# Fitting a helical minibinder to an L,D-transpeptidase

How does a helix grip a patch of β-strands and loops where aromatic rings and aliphatic side chains lie among polar groups? Covering the nonpolar surface is favorable, but any polar group covered along with it loses water and needs a new partner. That is the problem posed by this site on an L,D-transpeptidase from the Terrabacteria group, here approached with a 78-residue minibinder.

Target sequence: MDVNLSTQTLTAYEGSVPINTFIISSGKRSTPTITGSFHIYIKARTARMRGPDYDTPDVPYVMYFSGDYGIHGAYWHNSFGTPVSHGCVNMRVGDAAWLFDFASFGMLVKVHY

Starting binder: QNMRPREVFEMFLRTAALVFGFSERDREELRRALRRVFERNGVDLDGDEVDDDEKARLFEDMQEELERVLERKRRRAQ

In silico complex, binder last:
């Protein structure tokens, strides 16, 4: 899958063929989303996400790709298309549900501007 | 984008333990299982960076071991 931080979009691929494109919300300027090539290595239907100034329960459809960075649903805001997160890739819950079912362990995640 | 084998190992273990609420016992069970995965795949923990294909194979095998640990954890809670 491809995460474009400039356009705030995630594109899912089957081979070289784009299947779906979603509007996302990545990390804000002070806590940017990490760029590079990564792999989905842990998936959780729900997870608690904590940091120095946030504690969010029951985050849905979490797909970890690098350390604490993940792609997941975000029920607490509607600012998709604007970088507002603490670094993760936020999706509409329904979009995250689809991606969670689609994404295999080891799936490539490219993050770029 | 390339990680050293020990970095891959510790990232998986730390994240799994955090996400699934591992006790010290669960953590040690997964640690032992992950060592077997790296041995089985011929990957030295202190070796050179792993490429994308090696990471994909490791993560698939590591996930299988995680599922077994989670099953044992669940059975202990019954």

All structures and binding effects here are predictions from evaluating modelled interfaces, not measurements.

The starting binder uses two helices. From helix 1, M11, F12, T15 and V19 cover a patch formed by the target's Y41, I42, Y64, S66 and G67, with T15 hydrogen-bonding to Y41. From helix 3, D52, K55 and F59 gather around the target's H39, with D52 hydrogen-bonding to it. The binder's F59 also touches target Y41, and its Q63 rests on target F105. Each variant is compared with the current lead, initially this design.

## K55M

K55M, in helix 3, is predicted to be advantageous. Both side chains lie against the target's H39, so the partner is unchanged. Methionine offers similar reach without the charge, which probably makes it cheaper to shelter beside the imidazole ring. This variant becomes the current lead.

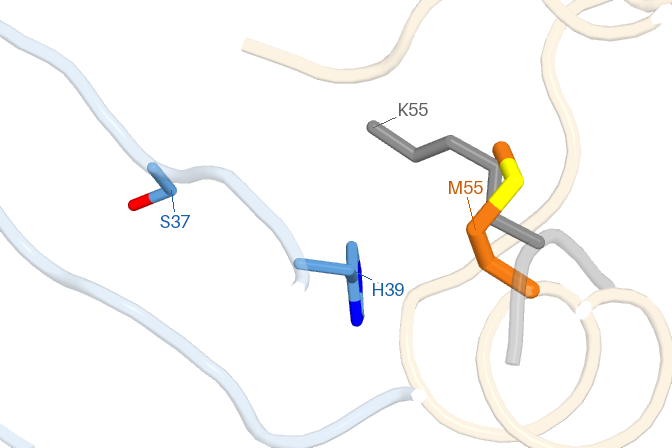
K55M near target S37 and H39, with the old side chain gray, the new one orange and target residues blue. In every panel, a dashed line is a polar contact in that particular model; the text follows the consensus of the predictions, so the two can differ.

## D52A

With D52A, the design ranks worse. The aspartate in helix 3 sits against target H39, whereas alanine keeps no consistent contact, and the binder shifts. Binder F59 gains target F105, and Q63 finds a hydrogen bond to the target backbone at K43. However, binder M11, A56 and F59 lose target S66, G106 and H39, respectively. The aspartate seems to help position the whole binder, and it stays.

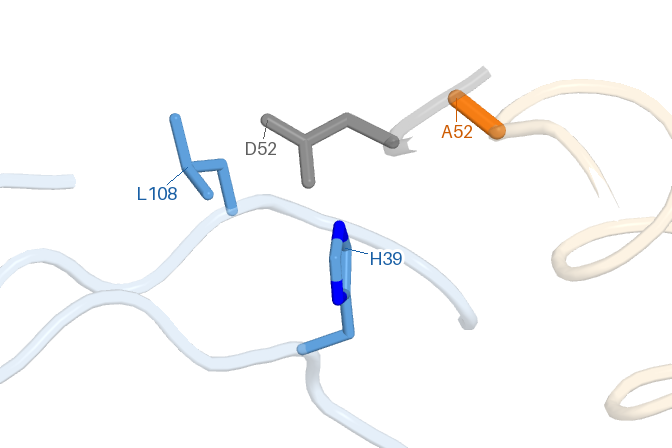
D52A beside target H39 and L108.

## Q63R

Predicted affinity decreases sharply with Q63R, farther along helix 3. Arginine lies on target F105 as glutamine does, but binder A56 loses its contact with target G106. The long, charged side chain may be hard to accommodate without disturbing the helix's fit. The lead is unchanged.

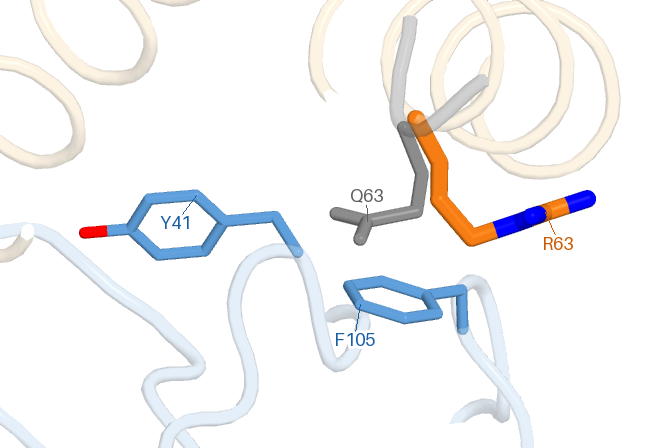
Q63R with target Y41 and F105.

## Q63E

The Q63E variant is predicted to bind more weakly. Glutamate preserves glutamine's shape and its contact with target F105, but exchanges the amide for a carboxylate. The likely cost is a charge partly shielded from water without a compensating partner. Glutamine is retained.

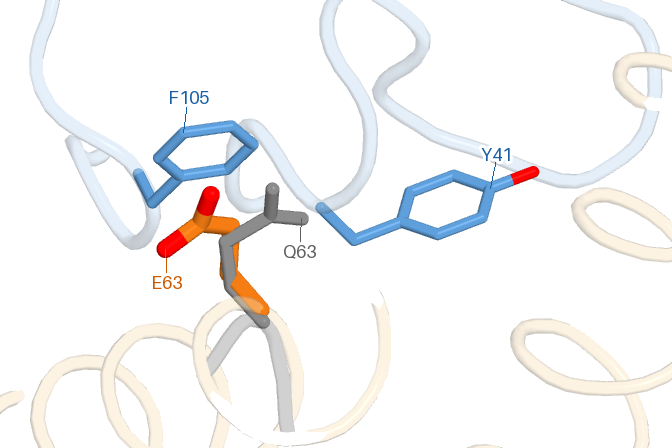
Q63E with target Y41 and F105.

## A56P

A56P is predicted to be severely damaging. The alanine fits against target G106, and with proline the model finds no reliable binding arrangement. Proline lacks the backbone NH that a helix uses for hydrogen bonding, so it may distort helix 3 just where it approaches the target. The substitution is dropped.

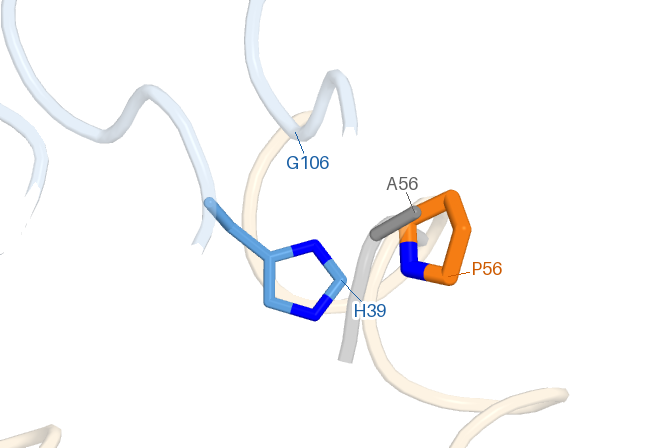
A56P near target H39 and G106, with the variant laid onto the earlier design's pose.

## Q1L

Q1L ranks far worse. The glutamine, in the binder's N-terminal loop, only grazes target S37, yet the leucine variant cannot be placed with confidence. So marginal a contact does not explain so large an effect. The lead keeps Q1.

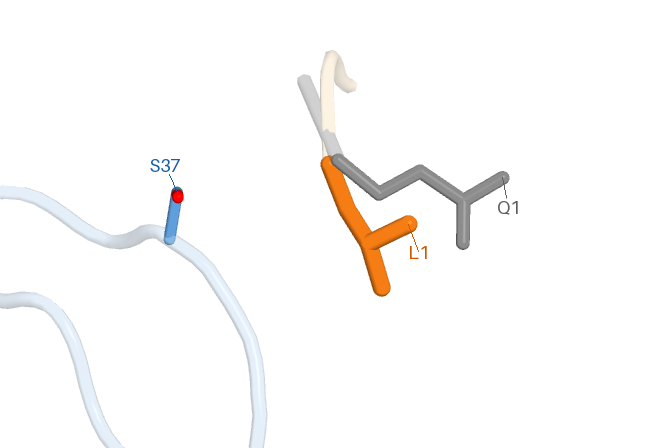
Q1L beside target S37.

## D52W

For D52W, predicted affinity decreases steeply. Tryptophan still touches target H39, but the binder moves. Its Q63 gains a hydrogen bond to the target's K43 backbone, while its M11, F20 and M55 lose target S66, I42 and H39, respectively. The indole apparently fits only at the expense of packing on both helices, and it is not kept.

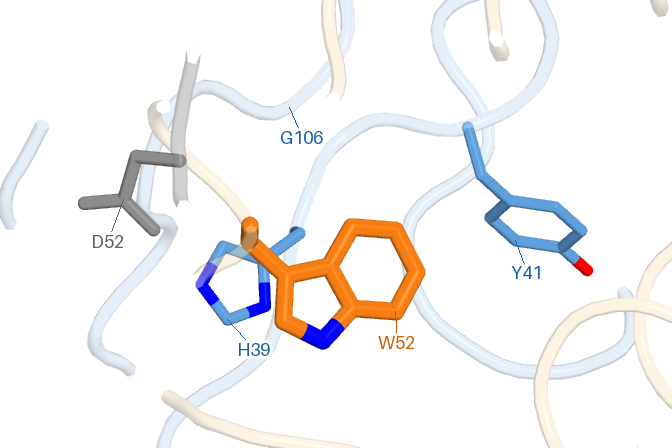
D52W with target H39, Y41 and G106, with the old binder laid onto the new pose.

## A16I

The helix 1 substitution A16I is predicted to be highly damaging. Alanine just brushes target I42, and isoleucine leaves the binder's placement uncertain. A light contact need not mean spare room: the β-branched side chain may crowd its surroundings, and it favors a helix less than alanine does. The lead stands.

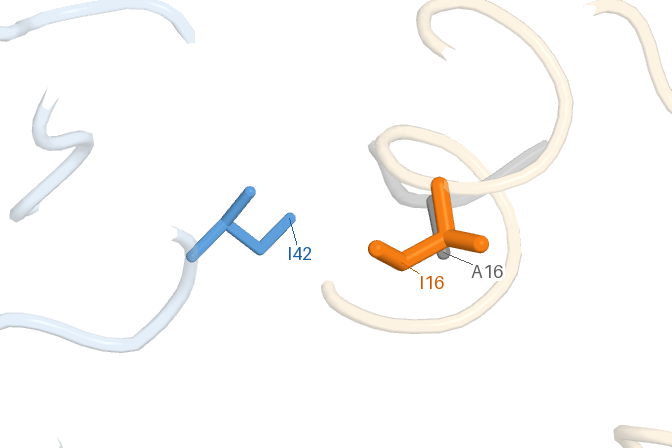
A16I beside target I42.

## D52Y

D52Y also ranks much worse. The aspartate's contact with target H39 gives way to a complex with no dependable geometry. Taken with alanine and tryptophan, this suggests that the position suits a compact polar side chain, which neither truncation nor a large ring replaces. D52 remains.

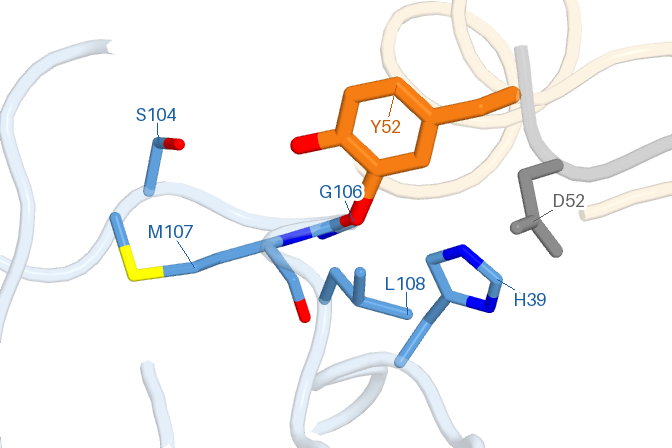
D52Y among target H39, S104, G106, M107 and L108.

## L18K

Predicted affinity increases with L18K. Leucine at this helix 1 position has no persistent target contact, while lysine forms a salt bridge with D68 in a target loop. The gain plausibly comes from turning an unused hydrophobic side chain into a partner for that charge. The current lead now carries K55M and L18K.

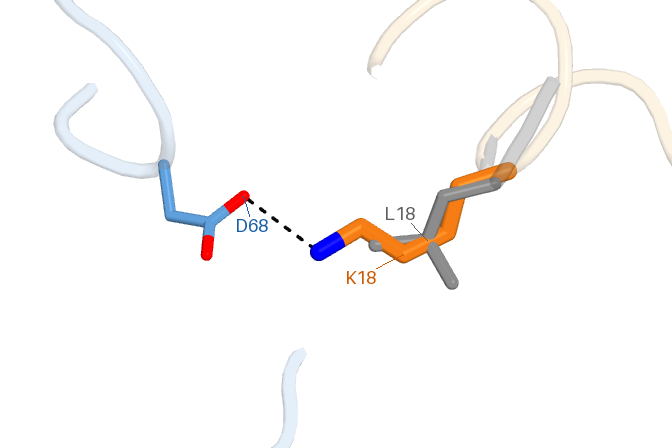
L18K with target D68.

## A16S

A16S is predicted to bind more weakly. Serine skims target I42 much as alanine does, but brings a hydroxyl to a nonpolar neighbor. Like isoleucine, it is also a poorer helix former, which could contribute to both results. Alanine stays.

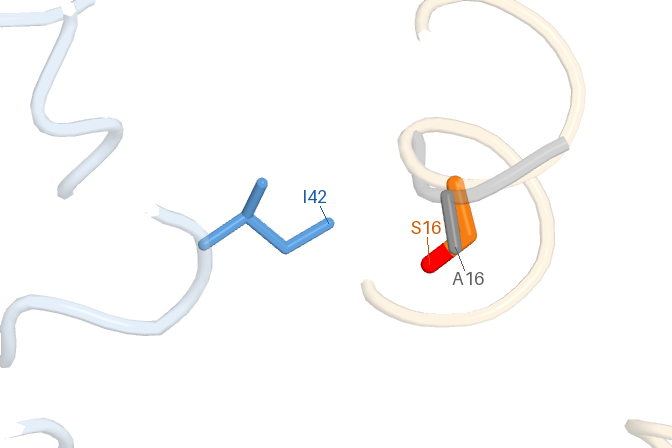
A16S beside target I42.

## N41L

Changing the binder's helix 2 with N41L gives a variant that ranks worse. Neither asparagine nor leucine holds a contact with the target, so the interface offers no explanation. An effect on the binder's own fold is possible, and the substitution is left behind.

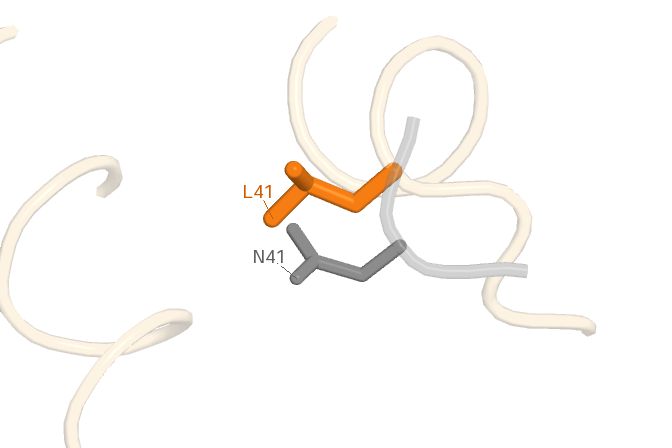
N41L in the binder, with no target residue close enough to be drawn.

## M11D

M11D is predicted to be very damaging. Methionine extends from helix 1 across target Y41, S66 and G67, and with aspartate no convincing pose emerges. The shorter side chain probably gives up that packing while placing a negative charge near the target's D68. M11 is retained.

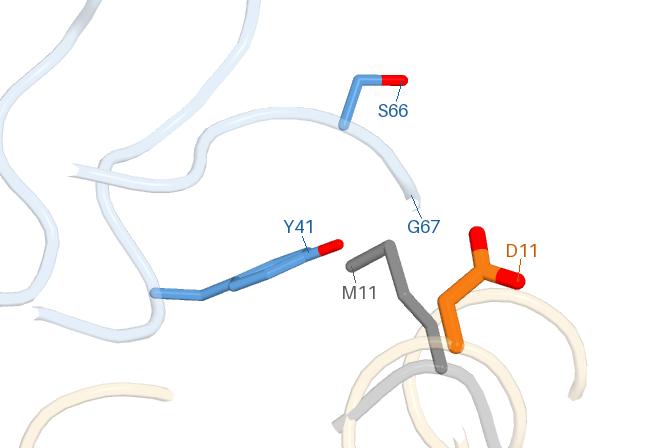
M11D with target Y41, S66 and G67.

## Q63Y

Q63Y is predicted to be tolerated, ranking about level with the lead. Tyrosine takes over glutamine's contact with target F105. The position can evidently hold a large neutral ring, but pairing two aromatics brings no clear benefit, so the lead does not change.

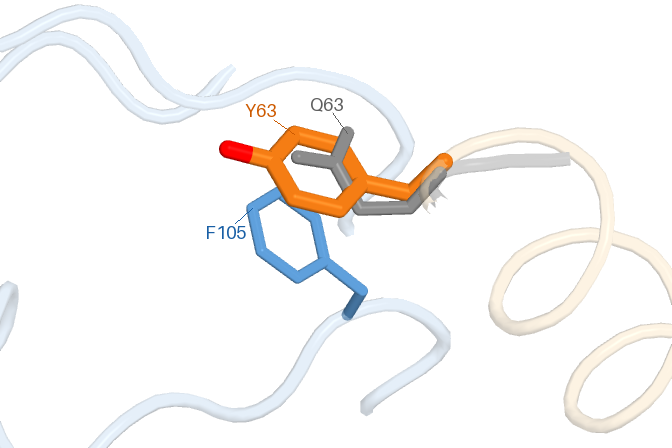
Q63Y beside target F105.

## Q63N

With Q63N, the binder is predicted to bind much more tightly. Asparagine keeps the contact with target F105 and adds a hydrogen bond to the backbone of target Y41. Elsewhere, binder F20 gains target A44, and binder E60 gains target F105. Removing a methylene seems to put the amide in register with the strand and let both helices settle more closely. Q63N joins K55M and L18K in the current lead.

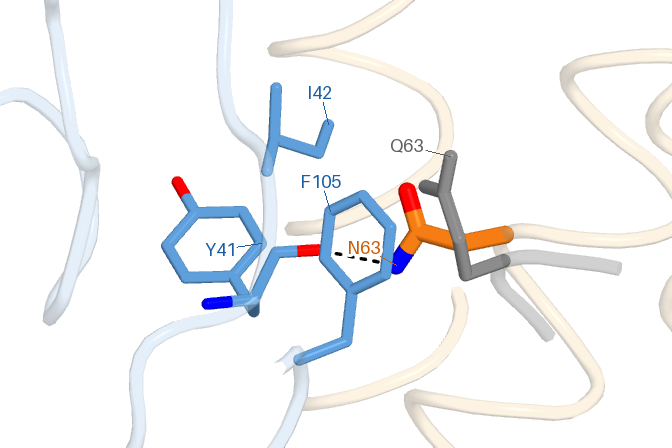
Q63N with target Y41, I42 and F105.

## Q1P

Q1P leaves predicted affinity essentially unchanged. The faint contact between glutamine and target S37 disappears at no apparent cost. That contact therefore looks dispensable, and the earlier leucine result remains unexplained. The lead keeps glutamine.

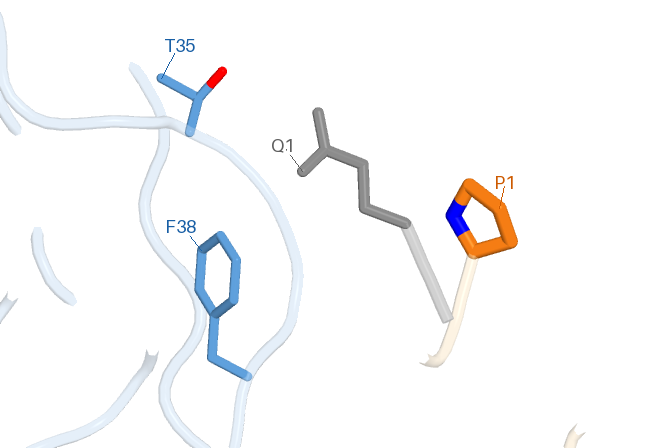
Q1P near target T35 and F38.

## A56T

The A56T variant ranks about the same as the lead. Threonine preserves the packing against target G106 and adds hydrogen bonds to that residue's backbone and to target H39. These may merely repay the cost of desolvating a hydroxyl and putting a β-branched residue in a helix. The substitution is not carried forward.

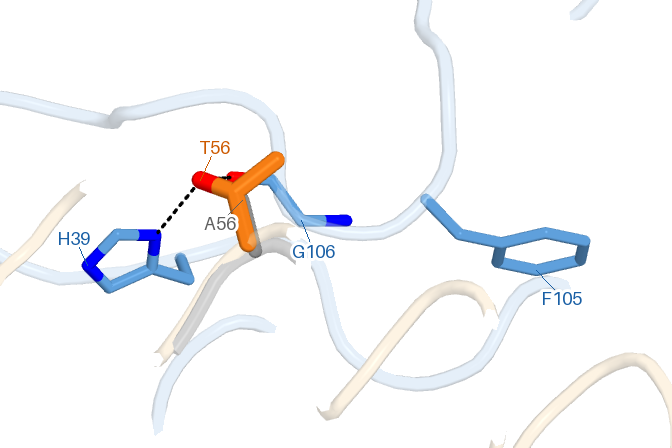
A56T with target H39, F105 and G106.

## N63M

Predicted affinity decreases greatly with N63M. Methionine still rests on target F105 but cannot make asparagine's hydrogen bond to the target's Y41 backbone. Every residue tried here touches F105, so the well-placed amide is probably what sets asparagine apart. N63 stays.

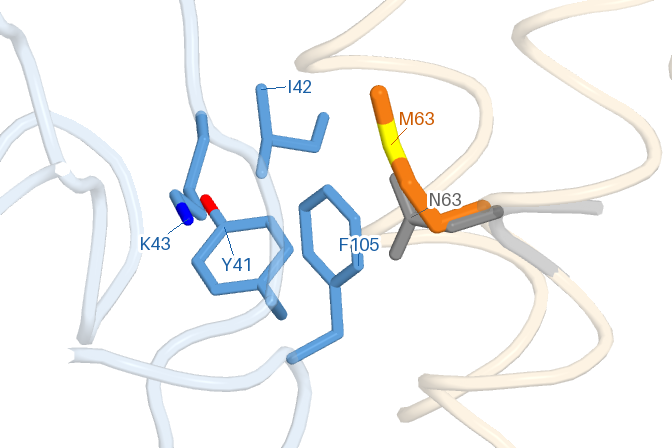
N63M among target Y41, I42, K43 and F105.

## T15H

T15H ranks far worse. Threonine, in helix 1, hydrogen-bonds to target Y41 while nestling among Y41, I42 and Y64, and the histidine variant has no trustworthy docked position. An imidazole can form hydrogen bonds too, but is probably too bulky for this niche. Threonine is kept.

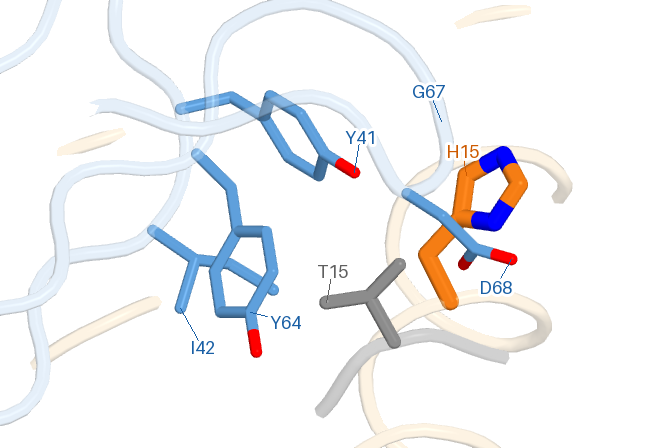
T15H among target Y41, I42, Y64, G67 and D68.

## The resulting design

The best design combines L18K, K55M and Q63N. It ranks far better than the starting binder, and its interface is modelled with confidence.

Final binder: QNMRPREVFEMFLRTAAKVFGFSERDREELRRALRRVFERNGVDLDGDEVDDDEMARLFEDMNEELERVLERKRRRAQ

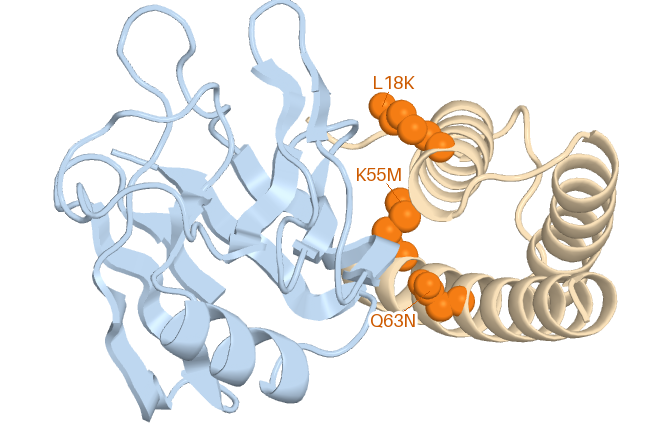
The final complex, with the target pale blue, the binder pale orange and side chains that differ from the start shown as orange spheres.

## What this target wants

On helix 1, the predictions favor nonpolar packing around the target's Y41, I42 and Y64. Binder M11 and a small, hydrogen-bonding T15 are preferred to the replacements tried, and position 16 does best as alanine. Binder F12, V19 and F20 complete this face, although they were not varied. A lysine at binder position 18 pairs with target D68.

On helix 3, the predictions favor a compact aspartate at 52, hydrogen-bonded to target H39 in the final model, and an uncharged methionine at 55 against the same ring. Position 56 accepts alanine or threonine opposite target G106. Binder F59, also unvaried, spans target H39, Y41 and G106, while binder E60 rests on target F105. The largest predicted gain comes from asparagine at 63, which both touches target F105 and bonds to the target's Y41 backbone.

The models argue against bulky replacements at binder positions 15, 16 and 52, alanine at 52, serine at 16, proline at 56, aspartate at 11, and charged residues or methionine at 63. Leucine at binder positions 1 and 41 is also disfavored, for reasons the contacts do not reveal. Added hydrogen bonds do not always raise predicted affinity, and the favored polar substitutions are those that reach a partner while leaving the surrounding packing intact.